The surface this binder covers is made of several helices and adjoining loops on a DUF3263 domain-containing protein from Kocuria, and it mixes greasy side chains with many charged ones. The binder is an 88-residue minibinder. All structures and outcomes here come from computation, not experiment.

Target sequence: MTTTTEEHPTALAGDAPDVLDEFERAMLDLEGQRFKYAGIKRDAITKLMVEHGYRDHSPDIRFYQILNTLIERPAAWEYAPALMKRLAEKRSL

Starting binder: SEEVEEDEEGLTPEERKERRRKRRERLIKFMDEQLAKVKDKLTPAQLKEARQALLLFIDAQSELEVLPSEGLIKREIRHLVEEFVAQQ

Predicted starting complex, target first:
């Protein structure tokens, strides 16, 4: 009697589902958060972006570029559906 | 008679909201004029992406009752063009 190792799952087991990483979730949490002052929001965005390697001259616009790509991802809609609806409406002006 | 600029503190909440809406509309028009100047440097897809990111940026500031300056919008458009060109 021989025990056979299952061969067929290997390629499928290597496929990653569409999930948000920690950075992407933090971006959505930040955009969904209420801020009293724009300066506080900008400082929070800058800190988050710098912590993740975006130290160039325009962290704010890079943040919104990435957010814009997240609107295309079903995982972002699952994570923050009300925010995604709001952003999708705002980018369509 | 000659007009002295009145303090904005006399505006009703509705009047303040309408002023913000009009300023936002003018800023978006300015943004679109600036994007038209760089149309030949970007693909249509890149222009769409740039416009969408800028609208999200402007709207986020508007929700906090501020708006980016026209100078800032020009600078951010330059940065977007530089980023897209660098990706070639």
């Amino acid at each position: 009697m021989t025990t056979t190792t299952e061969e067929h799952p290997t390629a499928l087991a290597g496929d990653a589902p569409d999930v948000l990483d920690e950075f992407e979730r933090a971006m959505l949490d930040l955009e969904g958060q209420r801020f009293k002052y724009a300066g506080i929001k900008r400082d929070a965005i800058t800190k988050l972006m710098v912590e993740h390697g975006y130290r160039d001259h325009s962290p704010d616009i890079r943040f919104y570029q990435i957010l814009n790509t997240l609107i295309e991802r079903p995982a972002a809609w699952e994570y923050a559906p009300a925010l995604m609806k709001r952003l999708a409406e705002k980018r369509s002006l | 008679s000659e007009e002295v600029e009145e303090d904005e503190e006399g505006l009703t909440p509705e009047e303040r909201k309408e002023r913000r809406r009009k300023r936002r509309e003018r800023l978006i028009k300015f943004m679109d004029e600036q994007l038209a100047k760089v149309k030949d440097k970007l693909t249509p897809a890149q222009l769409k992406e740039a416009r969408q990111a800028l609208l999200l940026f402007i709207d986020a500031q508007s929700e906090l009752e501020v708006l980016p300056s026209e100078g800032l919008i020009k600078r951010e458009i330059r940065h977007l063009v530089e980023e897209f060109v660098a990706q070639q």

Each candidate is built on the best design so far, called the reference, and compared with it. Mutations are always in the binder.

## Candidate 1

Would His79→Arg help or hurt the predicted interaction?

Result: Hurt, badly. His79, on the binder's third helix, rests against target Ser58. With arginine, no reliable complex emerges. The longer, charged side chain may be hard to accommodate in these surroundings, and the starting design remains the reference.

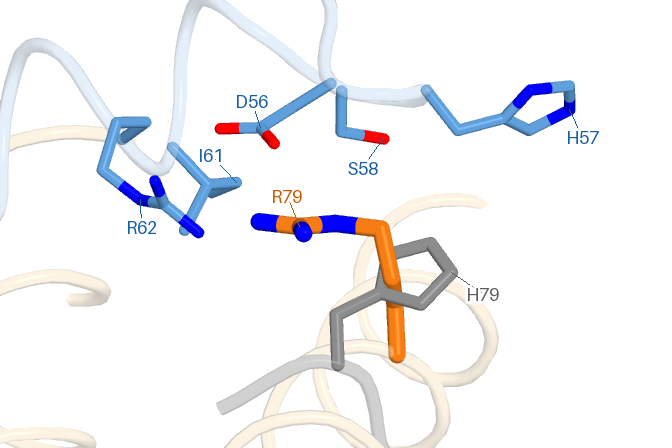
His79→Arg near target His57, Ser58 and Ile61, with the old side chain gray, the new one orange and target residues blue. Only one of the repeated predictions is pictured each time, with dashes for its possible hydrogen bonds; the text goes by what most predictions agree on, which may be fewer bonds.

## Candidate 2

What does Leu56→Tyr do to predicted binding?

Result: It weakens it greatly. Leu56, on the second helix, nestles among target Tyr64, Asn68, Leu87 and Arg91. The tyrosine version has no dependable placement, perhaps because a large polar ring is awkward here with the rest of the binder unchanged. It is dropped.

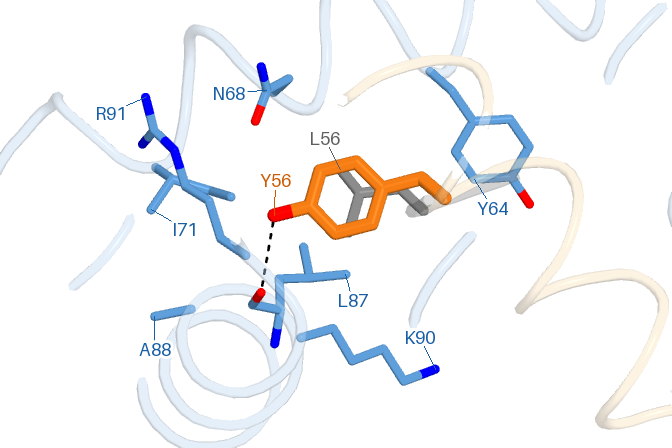
Leu56→Tyr among target Tyr64, Asn68, Leu87 and Arg91.

## Candidate 3

With Glu76→Phe, is the binder expected to hold on more firmly?

Result: No, about as firmly as before. On the third helix, Glu76 hydrogen-bonds to target Ser58 and touches Ile61. Phenylalanine keeps only the Ile61 contact, while binder Leu56 trades target Tyr64 for Leu67 and Ile71. Gains and losses seem to cancel, and the reference stands.

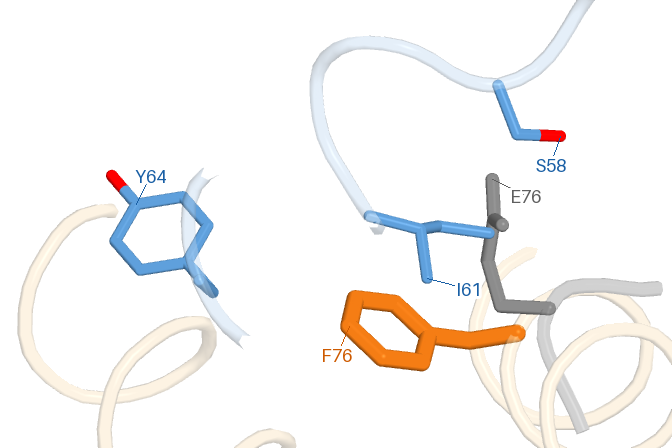
Glu76→Phe beside target Ser58, Ile61 and Tyr64.

## Candidate 4

Is Arg51→Phe/Phe57→Leu/Leu64→Lys likely to harm or benefit binding?

Result: The predicted harm is large. On the second helix, Arg51 hydrogen-bonds to the backbone of target Leu93, and Phe57 lies against target Asp60 and Tyr64. In the following loop, Leu64 meets target Phe35, Ala38 and Lys41. The discarded triple mutant yields no credible complex, and no single mutation can be blamed.

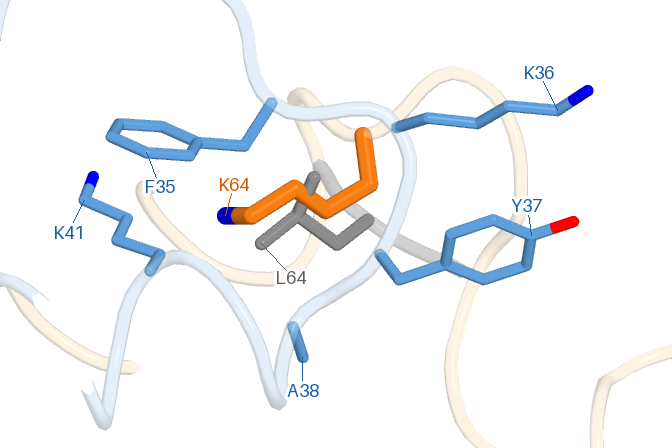
Leu64→Lys near target Phe35, Ala38 and Lys41.

## Candidate 5

Would Leu64→Phe help or hurt the modelled interaction?

Result: Neither, really. Phenylalanine keeps leucine's contacts with target Phe35, Ala38 and Lys41 and adds Lys36 and Tyr37. The site apparently accepts a larger hydrophobic group without rewarding it, so Leu64 stays.

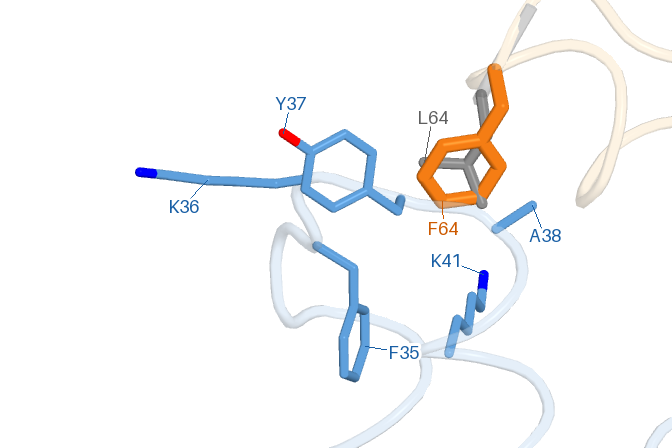
Leu64→Phe against target Phe35, Lys36, Tyr37, Ala38 and Lys41.

## Candidate 6

What does Glu49→Asp/Leu56→Tyr/Glu83→Asp do to computed binding?

Result: Nothing notable. On the second helix, Glu49 only grazes target Asn68, whereas Asp49 hydrogen-bonds to target Gln65. Tyr56 loses leucine's contact with target Arg91 but hydrogen-bonds to Asn68 and the Leu87 backbone. On the third helix, Asp83 exchanges a hydrogen bond to target Gln65 for bonds to His57 and Ser58, staying near the like-charged Asp56.

The tyrosine that is disruptive alone is thus tolerated in this company, possibly because the shorter acids let the helices settle differently. The reference is unchanged.

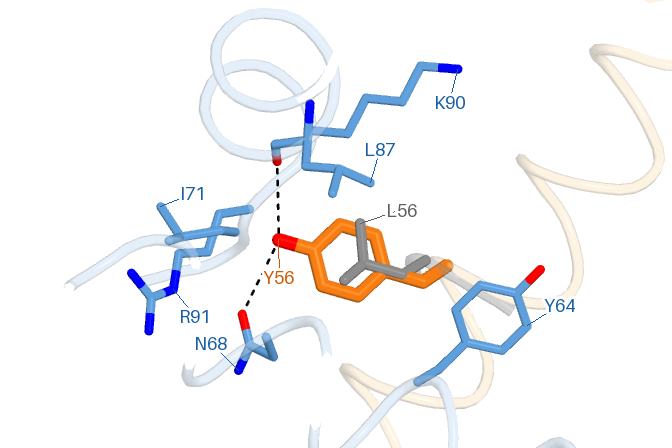
Leu56→Tyr beside target Tyr64, Asn68, Leu87 and Arg91.

## Candidate 7

With Glu65→Lys, would the modelled binder grip more firmly?

Result: Yes, more firmly. Neither side chain at this loop position makes a lasting target contact, so the contacts do not explain the gain. Reversing the charge might alter the loop's preferred shape or longer-range electrostatics. This candidate becomes the reference.

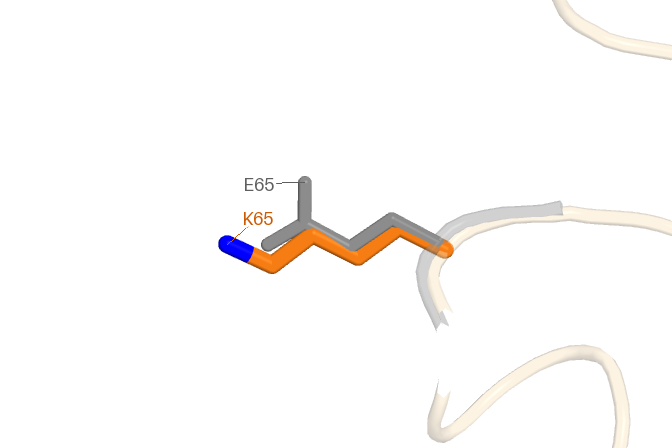
Glu65→Lys, with no target residue close enough to be drawn.

## Candidate 8

Is Ala60→Arg likely to be harmful or beneficial to binding?

Result: Very harmful, by prediction. Ala60, on the second helix, sits against target Tyr64. With arginine the binder finds no convincing position, which suggests too little room for a long, charged side chain. Alanine is retained.

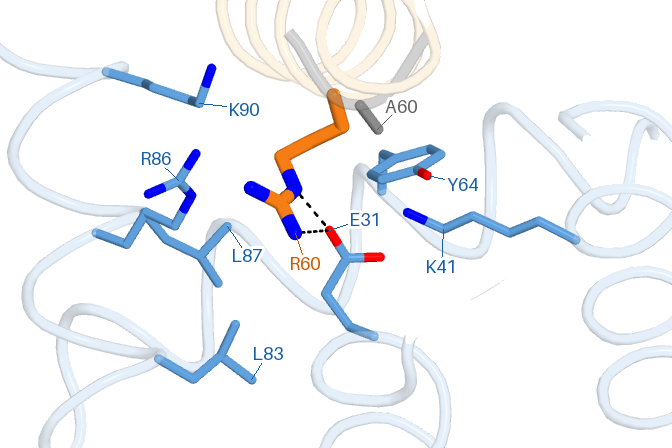
Ala60→Arg near target Lys41, Tyr64, Arg86 and Leu87.

## Candidate 9

Would Glu76→Phe/His79→Arg/Leu80→Phe help or hurt the predicted interaction?

Result: Help. All three lie on the third helix, and the binder shifts on the target. Phe76 gives up glutamate's hydrogen bond to target Ser58 and lies against Asp60 and Ile61. Arg79 leaves histidine's hydrogen bonds with target His57 and Ser58 to touch Ile61 and form a salt bridge with Asp60, despite the nearby positive Arg42. Phe80 covers target Ile61 and Gln65, as leucine does.

Elsewhere, binder Leu56 gains target Leu67 and Ile71, and binder Glu63 gains a backbone hydrogen bond with target Arg34. Earlier, Phe76 alone is neutral and Arg79 alone is damaging, so the benefit may depend on the combination and its new seating. All three join Lys65 in the new reference.

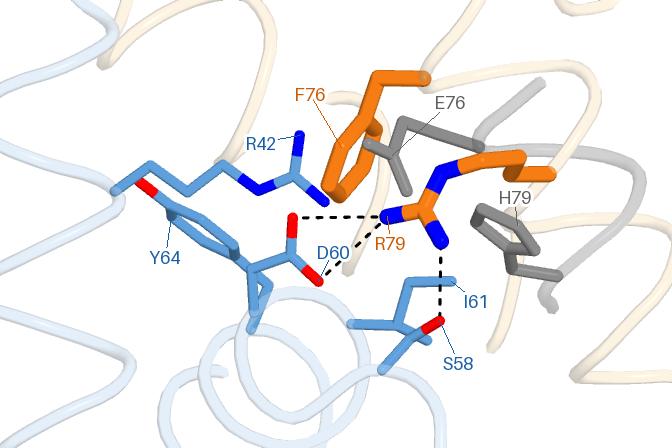
His79→Arg and Glu76→Phe near target Arg42, Ser58, Asp60 and Ile61, with the old binder laid onto the new pose.

## Candidate 10

What does Ala60→Phe do to predicted binding?

Result: It weakens it severely. Replacing the methyl group against target Tyr64 with a ring leaves no trustworthy complex. Since charged arginine and greasy phenylalanine both fare poorly, size is the likely problem. Ala60 stays.

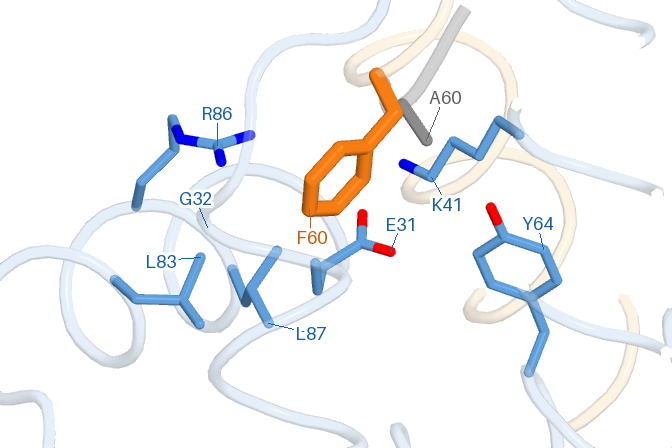
Ala60→Phe near target Lys41, Tyr64 and Leu87, with the variant laid onto the earlier design's pose.

## Candidate 11

With Phe57→Tyr, is the binder expected to hold the target more firmly?

Result: No, far less firmly. Both rings contact target Tyr64, but binder Glu63 and Lys65 lose their contacts with target Arg34, and binder Leu64 loses target Tyr37. A new salt bridge from binder Glu83 to target Arg62 does not compensate. The added hydroxyl may nudge the binder enough to loosen its loop. Phe57 is kept.

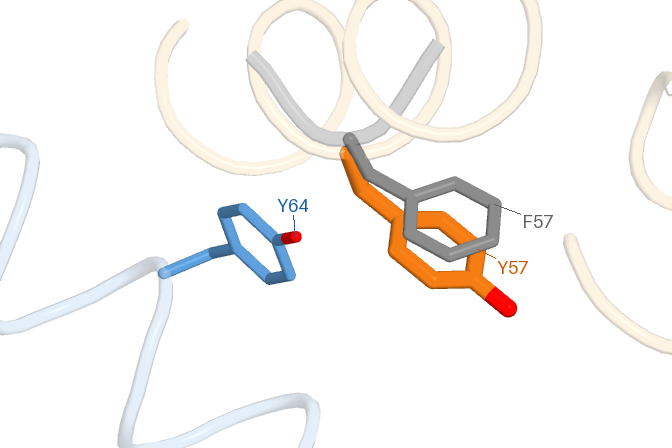
Phe57→Tyr against target Tyr64.

## Candidate 12

Is Arg24→Tyr/Phe57→Leu/Arg79→Val likely to harm or benefit binding?

Result: It is predicted to do harm. Tyr24, on the first helix, keeps arginine's contact with target Leu93, and Leu57 still meets target Tyr64. Val79 merely brushes target Ser58 and Ile61, forfeiting the salt bridge with Asp60. Binder Pro68 and Leu72 also lose target Ala38. The missing salt bridge is a plausible cause, though it is not tested separately. The reference holds.

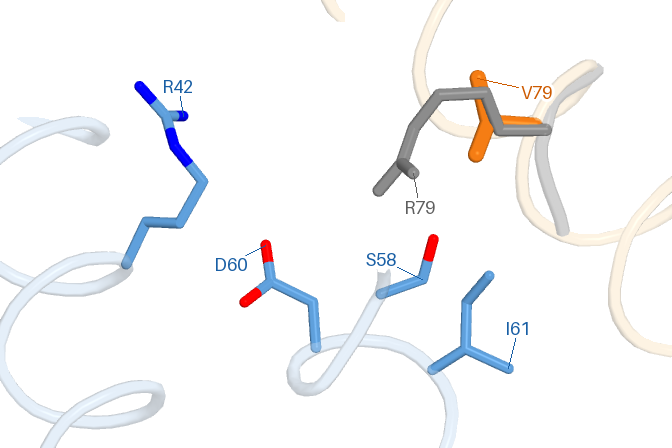
Arg79→Val near target Arg42, Ser58, Asp60 and Ile61.

## Candidate 13

Would Val66→Leu help or hurt the computed interaction?

Result: Hurt, and by a lot. Val66, in the binder's loop, pairs backbone to backbone with target Lys36 and leans on Lys36 and Tyr37. Leucine keeps the hydrogen bond and the Tyr37 contact but loses the packing against Lys36, while binder Leu72 loses target Ala38. Valine branches close to the backbone and favors extended shapes, which may suit this pairing. It is retained.

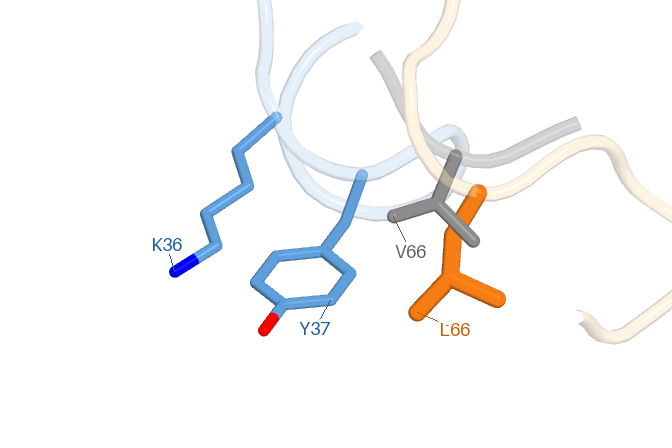
Val66→Leu beside target Lys36 and Tyr37.

## Candidate 14

What does Phe80→Met do to modelled binding?

Result: It weakens it sharply. Phenylalanine spans target Ile61 and Gln65, whereas methionine reaches only Gln65. The binder shifts, and its loop loses contacts with target Arg34 and Tyr37. Covering Ile61 from this position, as both leucine and phenylalanine do, may steady the whole arrangement. Phe80 stays.

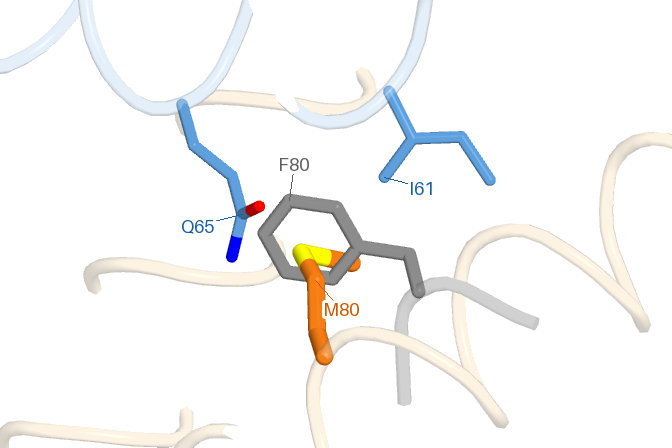
Phe80→Met beside target Ile61 and Gln65, with the old binder laid onto the new pose.

## Candidate 15

With Leu56→Glu/Asp59→Tyr/Lys65→Asn, would the predicted hold be firmer?

Result: No, much weaker. In the reference, Leu56 sits among target Leu67, Asn68, Ile71, Leu87 and Arg91, and Asp59, a turn along the helix, touches target Lys90. Lys65 by now lies against target Arg34 and Lys36 and pairs with the Phe35 backbone. The mutant has no reliable placement and is set aside. Burying glutamate in a largely greasy pocket is probably costly, but the three effects cannot be separated.

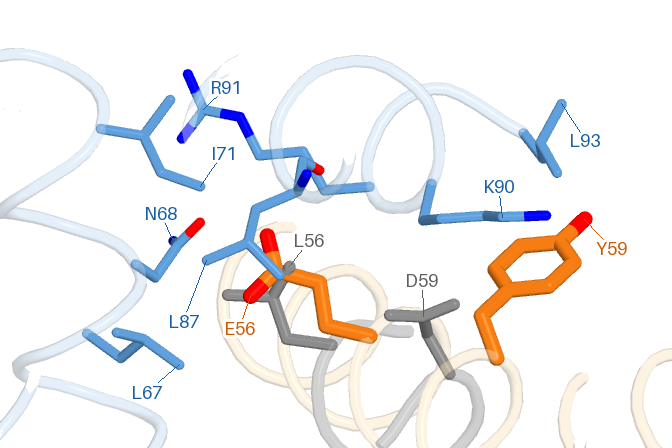
Leu56→Glu and Asp59→Tyr near target Leu67, Ile71, Leu87 and Lys90, with the variant laid onto the earlier design's pose.

## Candidate 16

Is Leu64→Pro likely to be harmful or beneficial to binding?

Result: Strongly harmful, in the prediction. Leu64 contacts target Phe35, Tyr37, Ala38 and Lys41, and with proline no convincing complex forms. Leucine and phenylalanine both suit this site. Proline has less reach and constrains the backbone, possibly distorting the loop beside its pairing with the target. Leu64 is kept.

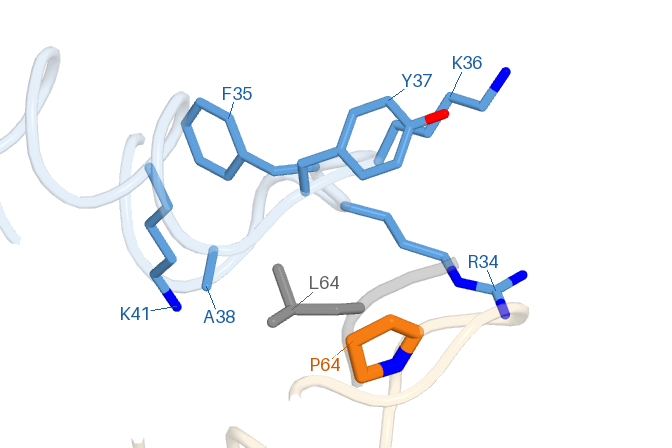
Leu64→Pro near target Phe35, Tyr37, Ala38 and Lys41, with the variant laid onto the earlier design's pose.

## What the target wants

The best design is candidate 9, carrying Glu65→Lys/Glu76→Phe/His79→Arg/Leu80→Phe. Its modelled interface is confident, and its predicted binding is far better than that of the starting design.

Final binder: SEEVEEDEEGLTPEERKERRRKRRERLIKFMDEQLAKVKDKLTPAQLKEARQALLLFIDAQSELKVLPSEGLIKRFIRRFVEEFVAQQ

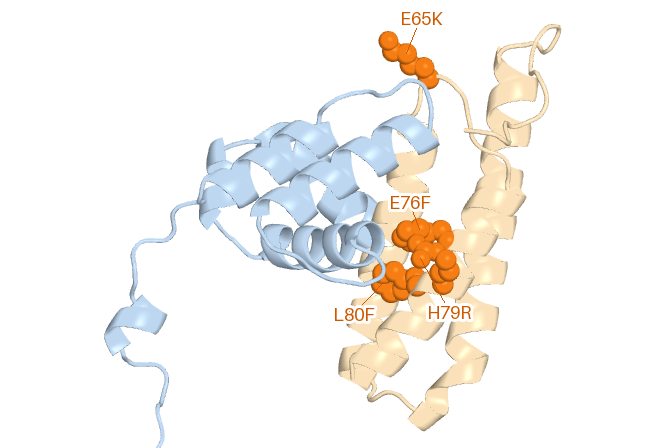
The whole final complex, with the target pale blue, the binder pale orange and the side chains that differ from the start as orange spheres.

On the binder's second helix, the predictions favor leucine at 56 in the pocket around target Leu67, Ile71 and Leu87, with phenylalanine at 57 and a small alanine at 60 against target Tyr64. In the loop, they favor leucine or phenylalanine at 64, lysine over glutamate at 65, and valine at 66, with backbone pairing to target Phe35 and Lys36. On the third helix, they favor Phe76, Arg79 and Phe80 as a set, surrounding target Ile61 and forming a salt bridge with target Asp60.

They disfavor bulk at 60, tyrosine at 57, proline at 64, leucine at 66 and methionine at 80. Tyr56 and Arg79 each fare badly when introduced alone, so both need to be judged together with the mutations around them.